# Substitutions in a minibinder against a Roseibium winged helix-turn-helix protein

Target sequence: MVDFAAACKQLRVEVETLKEENRQLRKLLFGDTEIPWDWGLTPTHTAILRCLIAQPEVPYEVIERAIYGDAYQPADMKAVVRTHVRHLRLKLQPRNIEIHNRSGFGYRLDPATRKRLQQDLKSNANKPASEGGFSF

Starting binder, 92 residues: QSKLEEFEEQFDLLLNADDDDDDEEEVYKIVIEKGYSGNVTRLVRIFYNDISDAVYNLVIQYLEARSEEERRRIFKKLLELAGLDDDDEDDQ

In silico complex, binder last:
Amino acid sequence: MVDFAAACKQLRVEVETLKEENRQLRKLLFGDTEIPWDWGLTPTHTAILRCLIAQPEVPYEVIERAIYGDAYQPADMKAVVRTHVRHLRLKLQPRNIEIHNRSGFGYRLDPATRKRLQQDLKSNANKPASEGGFSF
Amino acid sequence: QSKLEEFEEQFDLLLNADDDDDDEEEVYKIVIEKGYSGNVTRLVRIFYNDISDAVYNLVIQYLEARSEEERRRIFKKLLELAGLDDDDEDDQ
Repeated sequence: MVDFAAACKQLRVEVETLKEENRQLRKLLFGDTEIPWDWGLTPTHTAILRCLIAQPEVPYEVIERAIYGDAYQPADMKAVVRTHVRHLRLKLQPRNIEIHNRSGFGYRLDPATRKRLQQDLKSNANKPASEGGFSF
Repeated sequence: QSKLEEFEEQFDLLLNADDDDDDEEEVYKIVIEKGYSGNVTRLVRIFYNDISDAVYNLVIQYLEARSEEERRRIFKKLLELAGLDDDDEDDQ
């Protein structure tokens, strides 16, 4: 004897599981590093930099997806990406963060810079627990 | 008019140059050696060395435009931001 309530509960669990899996996959591909607001980066620049921190080498296609998702894409997407990256380079110069082009593939940060940024700019997911756990 | 189209074509080539260090330096050298108009040279200098948010946003709008009419309108705005002195030739 099926109960409709049990089936609905099962579907809600499956939906929440899929939502969490999607969130984790997006974190893996696009990163979730918190970039300080006073760096003056646009949302697009922030998305690109998160990718570069999350992966040692980022293909053009990942950056394109980070910017536009599944929405309309311009005919000359490579020129769009280059333009965003060029402007981002200028914004990052004061912080000694260099973005390197790997021609034909994509972009990367210097490995030492990438590691420094990962250590200095911890993911948002980790911050609240350390503050809340010590009041006792 | 036809000169504007020539400037636009040259700007498109610069936007499509690969952005590794050798290609960027070579593109910049070509712009200087070819003697492009002062407006195009000024845009290239701003684009490579000193891009403001306003220029950057217009370049993105230019690349995302869906019609030639819109692309040309935006390119004229880019030339205006670069400080067009060529339009000061005798209009009289």

The site on this winged helix-turn-helix domain-containing protein centred on a helical stretch from Ala79 to Lys91, flanked by Tyr68, Asn101 and Tyr107. The binder's third and fourth helices lay against this stretch, while an acidic binder loop approached the target's Arg82 and Arg89. All structures and outcomes were computed, and none was confirmed by experiment.

## Round 1: Leu15Lys

Compared with the starting design, the binder carrying Leu15Lys showed a large loss of predicted affinity. Leu15, in the binder's first helix, had only grazed the target's Ala79, Arg82 and Thr83, yet the variant could not be placed reliably. The hydrophobic side chain may have helped position this helix.

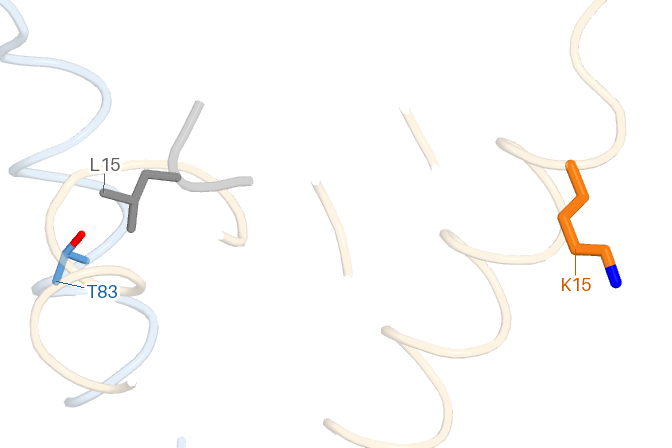
Leu15Lys overlaid on the earlier pose near target Thr83, with the old side chain gray, the new one orange and target residues blue. Each close-up shows one of several predicted models, with close polar atoms joined by dashes; a bond that most other predictions lack is treated as absent in the text.

## Round 2: Asp18Ile

Computationally, the Asp18Ile binder bound more favorably than the starting design, and it became the current lead. This loop position traded hydrogen bonds with the target's Asn101 and Ser103 for a backbone bond to Arg82. Binder Leu15 also bonded to Arg82, and binder Asp20 engaged Arg82 and Arg89 as Asp19 lost its Arg89 salt bridge. The gain probably came from rearranging the loop.

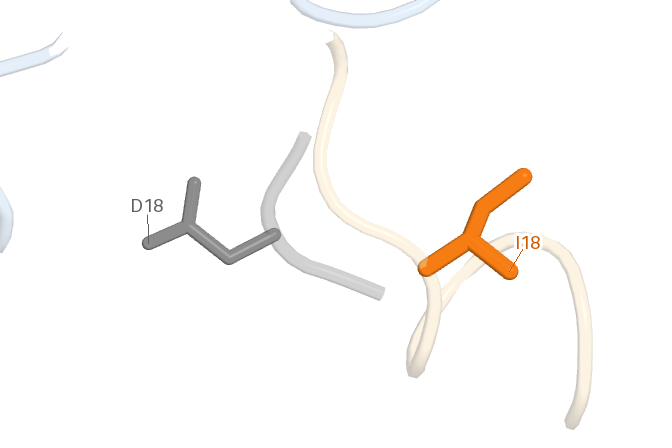
Asp18Ile, with the old binder overlaid on the new pose and no target residue near enough to draw.

## Round 3: Phe47Tyr

Put simply, Phe47Tyr was predicted to leave the binder sticking about as tightly as before, and it was not retained. The ring, in the third helix, still packed against the target's Arg86 and added packing and a hydrogen bond with Thr83. Binder Asp20 lost its backbone bond to the target's Arg89, possibly offsetting this.

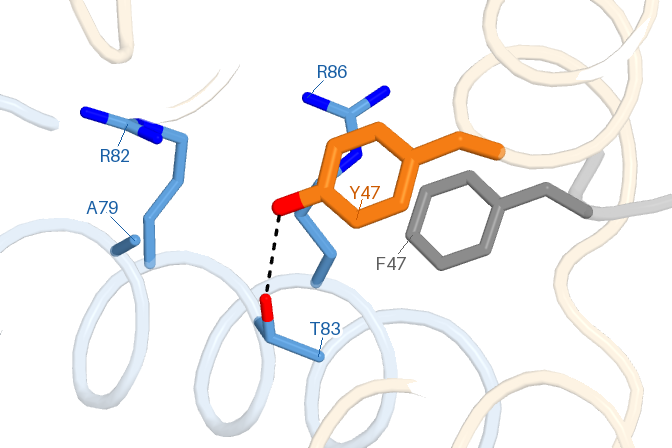
Phe47Tyr with target Ala79, Arg82, Thr83 and Arg86.

## Round 4: Leu15Gln + Asp19Tyr + Phe47Tyr + Arg66Tyr

The predicted verdict on these substitutions was much worse than the current lead. No dependable pose emerged. Binder Asp19 had hydrogen-bonded to the target's Asn101, and binder Arg66 had rested on Tyr72. Since Phe47Tyr alone was tolerated, suspicion fell on the others, including another polar replacement of Leu15.

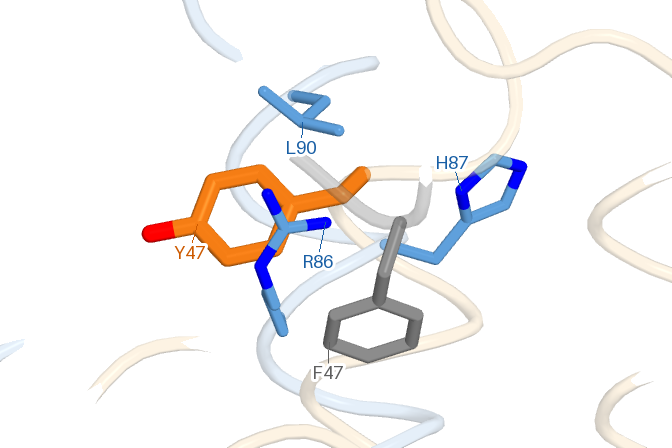
Phe47Tyr from this variant, overlaid on the earlier pose near target Arg86, His87 and Leu90.

## Round 5: Asp20Phe + Tyr48Glu + Tyr56Thr + Val59Asn

This variant's affinity was estimated to be far below that of the current lead. Its placement was uncertain. It gave up Asp20's salt bridge to the target's Arg89, along with side chains that had covered the target helix: Tyr48 on Arg86, Tyr56 on Thr83, His84 and His87, and Val59 on Thr83. Their separate costs could not be resolved.

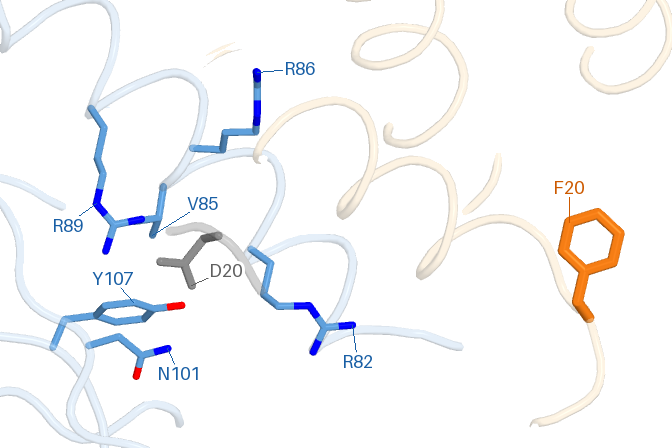
Asp20Phe overlaid on the earlier pose near target Arg82, Arg86, Arg89 and Tyr107.

## Round 6: Asp20Gln + Tyr48Leu + Leu63Gln + Ala65Leu

Against the current lead, this binder showed a steep drop in predicted affinity. The model found no convincing complex. Binder Ala65 had made no lasting contact, but the other substitutions removed Asp20's charge, Tyr48's ring and Leu63's nonpolar fit against the target's Ala79 and Val80. Any of these might have contributed.

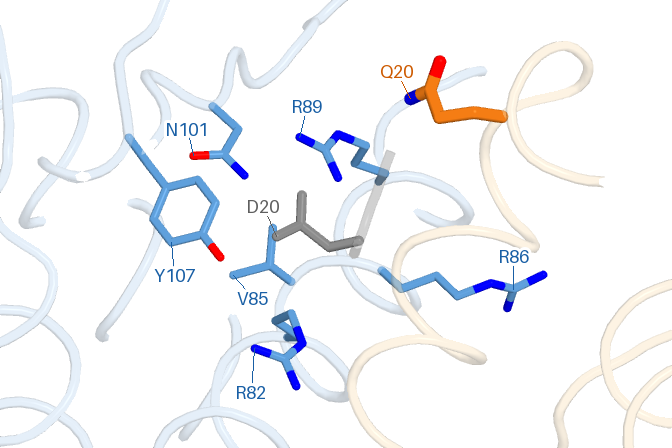
Asp20Gln overlaid on the earlier pose near target Arg82, Arg86, Arg89 and Tyr107.

## Round 7: Leu63Glu

In the model, the Leu63Glu binder bound less favorably than the current lead. Glutamate, in the fourth helix, still touched the target's Ala79 and Val80 and added a hydrogen bond to Thr83. That bond apparently did not repay the cost of placing a charge against a nonpolar patch.

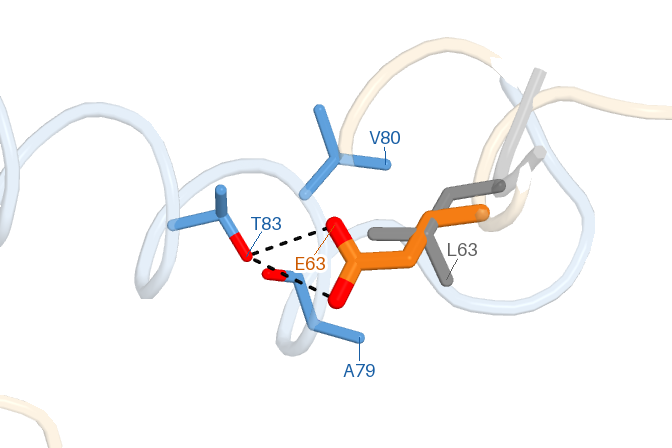
Leu63Glu with target Ala79, Val80 and Thr83.

## Round 8: Asp86Pro

Asp86Pro was expected to leave the binder's grip essentially unchanged, and it was not kept. Neither residue at this position in the binder's tail made a stable contact with the target.

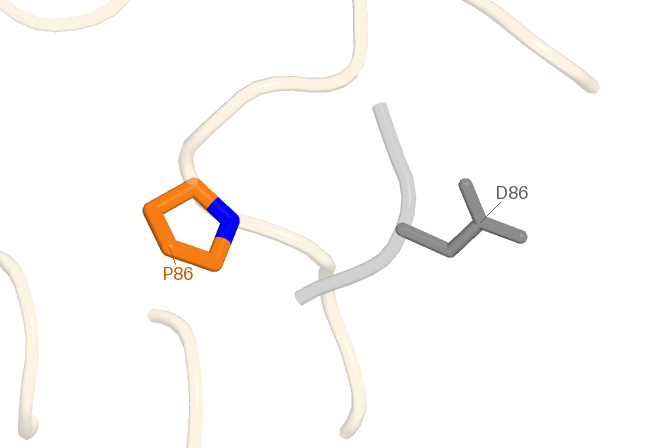
Asp86Pro, with the old binder overlaid on the new pose and no target residue within drawing range.

## Round 9: Glu64Ser

For Glu64Ser, the computed call was worse than the current lead. Glu64, in the fourth helix, had packed against and hydrogen-bonded to the target's Tyr68. Serine merely brushed Tyr68, Pro74 and Val80, and was probably too short to keep the bond.

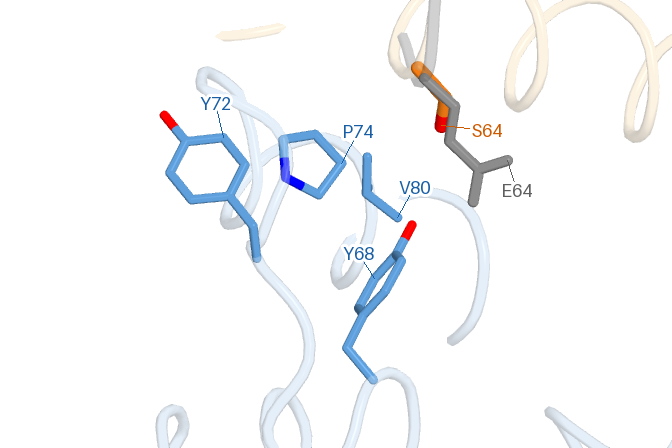
Glu64Ser with target Tyr68, Tyr72, Pro74 and Val80.

## Round 10: Leu15Arg + Asn16Ala + Asp21His + Arg66Glu

The estimated affinity of this variant was much lower than the current lead's. No trustworthy pose was obtained. Alanine could not reproduce Asn16's side-chain hydrogen bonding near the target's Asp76, and the binder also became more positive near the target's arginines. No single cause was isolated.

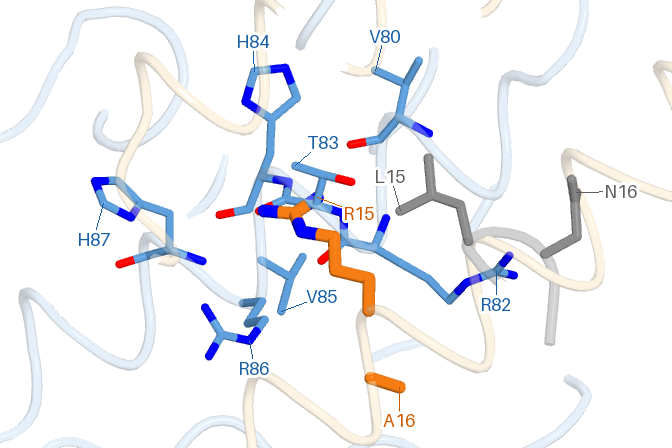
Asn16Ala and Leu15Arg overlaid on the earlier pose near target Val80, Arg82, Thr83 and Arg86.

## Round 11: Asp20Asn + Phe47Tyr + Glu68Pro + Arg71Lys

Relative to the current lead, this binder gained predicted affinity, and all four substitutions were carried forward. Binder Asn20 only skimmed the target's Asn101 and Ser103, while binder Asp21 took over the Arg89 salt bridge and Tyr107 hydrogen bond. Binder Tyr47 bonded to the target's Thr83, and Tyr56 lost contact with His45. Positions 68 and 71, in the binder's fifth helix, stayed off the interface. No individual substitution could be credited.

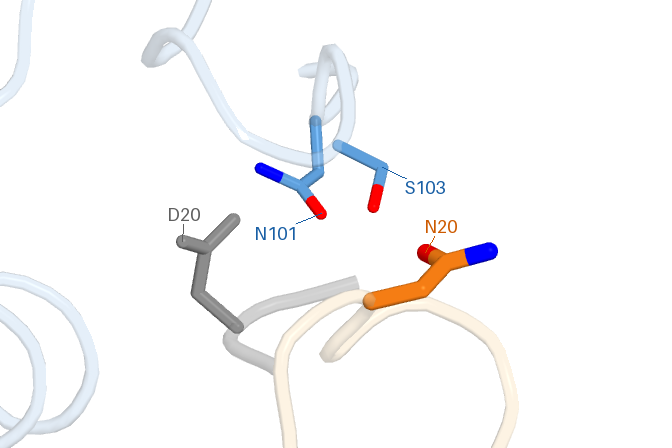
Asp20Asn, with the old binder overlaid on the new pose near target Asn101 and Ser103.

## Round 12: Asp12Asn + Leu15Glu + Asn16Thr + Ile51Tyr

Computationally, this variant bound far less favorably than the current lead. Asn12 removed a like-charge pairing with the target's Asp76, but Thr16 lost contact with that residue. Binder Tyr51 packed on the target's Arg86 and Leu90, where isoleucine had covered His87 and Leu90. Backbone bonds from binder positions 15 and 18 to Arg82 disappeared, as did Asp21's salt bridge to Arg89, suggesting a displaced loop.

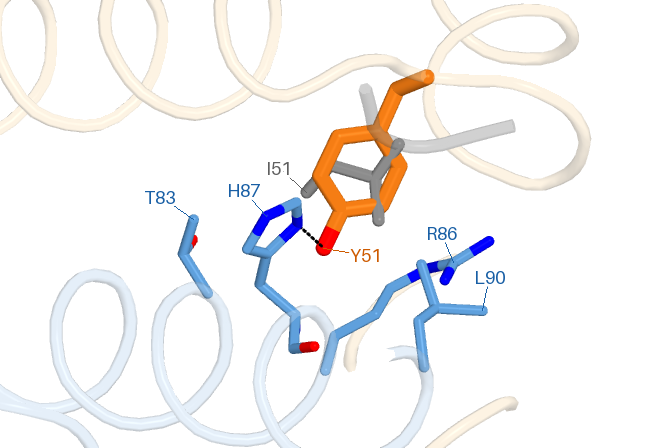
Ile51Tyr with target Thr83, Arg86, His87 and Leu90.

## Round 13: Asp21Phe

In plain terms, Asp21Phe was predicted to make the binder stick much less tightly. Phenylalanine kept only the packing against the target's Arg82, losing the Arg89 salt bridge and hydrogen bonds to Arg86, Asn101 and Tyr107. This basic pocket appeared to need a carboxylate.

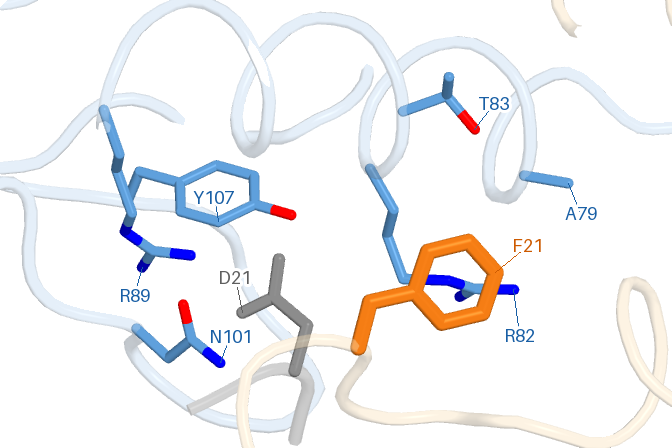
Asp21Phe with target Arg82, Arg89, Asn101 and Tyr107.

## Round 14: Tyr47Trp

The modelled verdict on Tyr47Trp was worse than the current lead. Tryptophan packed on the target's Thr83 and Arg86 without the Thr83 hydrogen bond. Because phenylalanine had lacked that bond at no evident cost, bulk was the likelier problem. Consistent with this, binder Ile51 lost its packing on the target's His87.

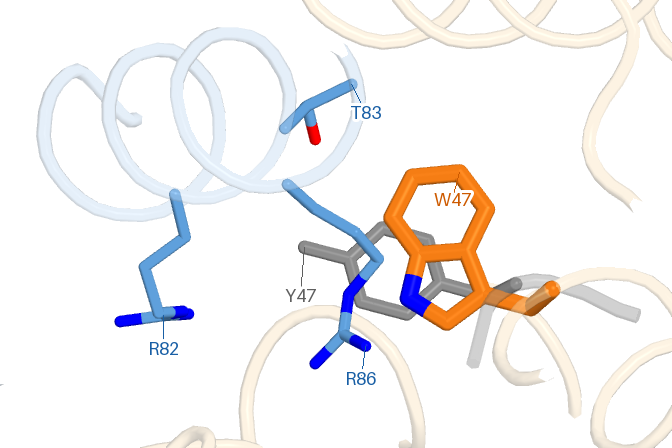
Tyr47Trp with target Arg82, Thr83 and Arg86.

## Round 15: Lys34Gly

The Lys34Gly variant's affinity was estimated to be higher than that of the current lead, which it replaced. This second-helix position made no lasting target contact with either residue. Binder Asn20 settled against the target's Ser103, but the contacts did not really explain the gain.

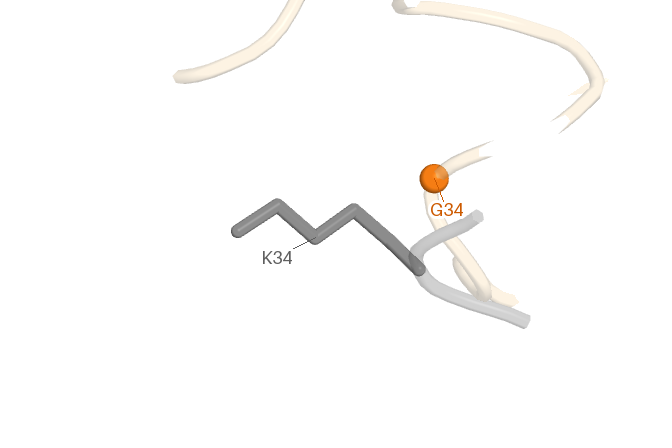
Lys34Gly, with no target residue close enough to draw.

## Round 16: Ile18Asp + Asp21Leu + Tyr56Leu + Glu64Tyr

Compared with the current lead, this binder suffered a large loss of predicted affinity. It had no well-defined pose. The set reversed Asp18Ile and removed Asp21, which by then formed salt bridges with the target's Arg82, Arg86 and Arg89. It also replaced the binder's hydrogen-bonding partners for target His84 and Tyr68, so the blame could not be apportioned.

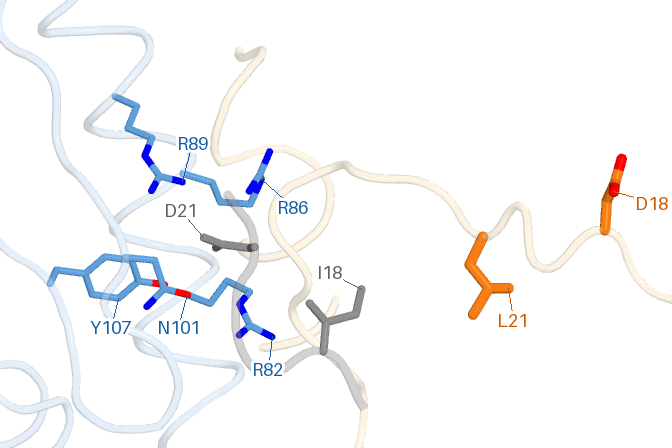
Asp21Leu and Ile18Asp overlaid on the earlier pose near target Arg82, Arg86, Arg89 and Tyr107.

## Round 17: Ile60Val

By computation, the Ile60Val binder bound less favorably than the current lead. Isoleucine, in the fourth helix, had packed on the target's Thr83 and His84, whereas valine reached only His84. The missing carbon probably left a gap.

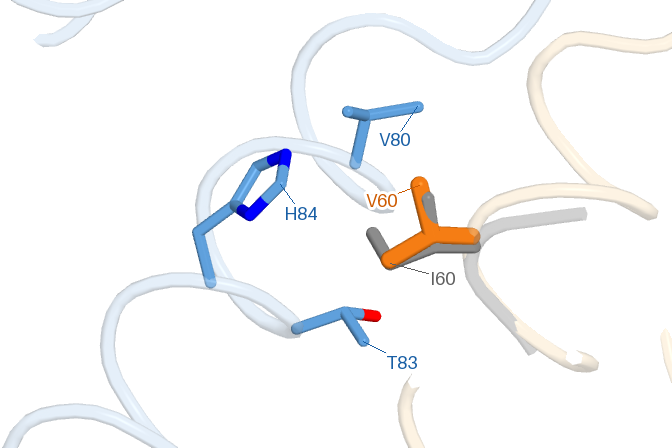
Ile60Val with target Val80, Thr83 and His84.

## The resulting design

The best design came from round 15 and carried Asp18Ile + Asp20Asn + Lys34Gly + Phe47Tyr + Glu68Pro + Arg71Lys. It was predicted to bind far better than the starting design, with a confidently modelled interface.

Final sequence: QSKLEEFEEQFDLLLNAIDNDDDEEEVYKIVIEGGYSGNVTRLVRIYYNDISDAVYNLVIQYLEARSPEEKRRIFKKLLELAGLDDDDEDDQ

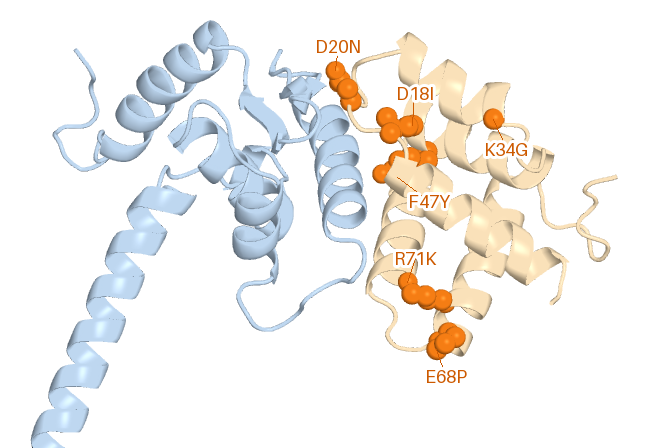
The final complex, with the target pale blue, the binder pale orange and side chains differing from the start as orange spheres.

## What the target wants from a binder

The predictions favored an acidic binder loop presenting a carboxylate, here Asp21, to the target's Arg82, Arg86, Arg89 and Tyr107. Position mattered more than total charge, since the best design had shed the aspartates at 18 and 20.

Along the target helix, they favored closely fitted side chains: phenylalanine or tyrosine at binder position 47 against Arg86, isoleucine at 60 against Thr83 and His84, and leucine at 63 against Ala79 and Val80. At the edge, binder Glu64 supplied the reach to bond with the target's Tyr68. Binder Tyr48, Ile51, Tyr56 and Val59 completed the packing, although they were changed only in combinations, and Asp53 paired with the target's His87 and Lys91 but was never varied.

The predictions argued against polar or charged replacements for binder Leu15, loss of the acid at 21, tryptophan at 47, a charge at 63, and shorter side chains at 60 or 64.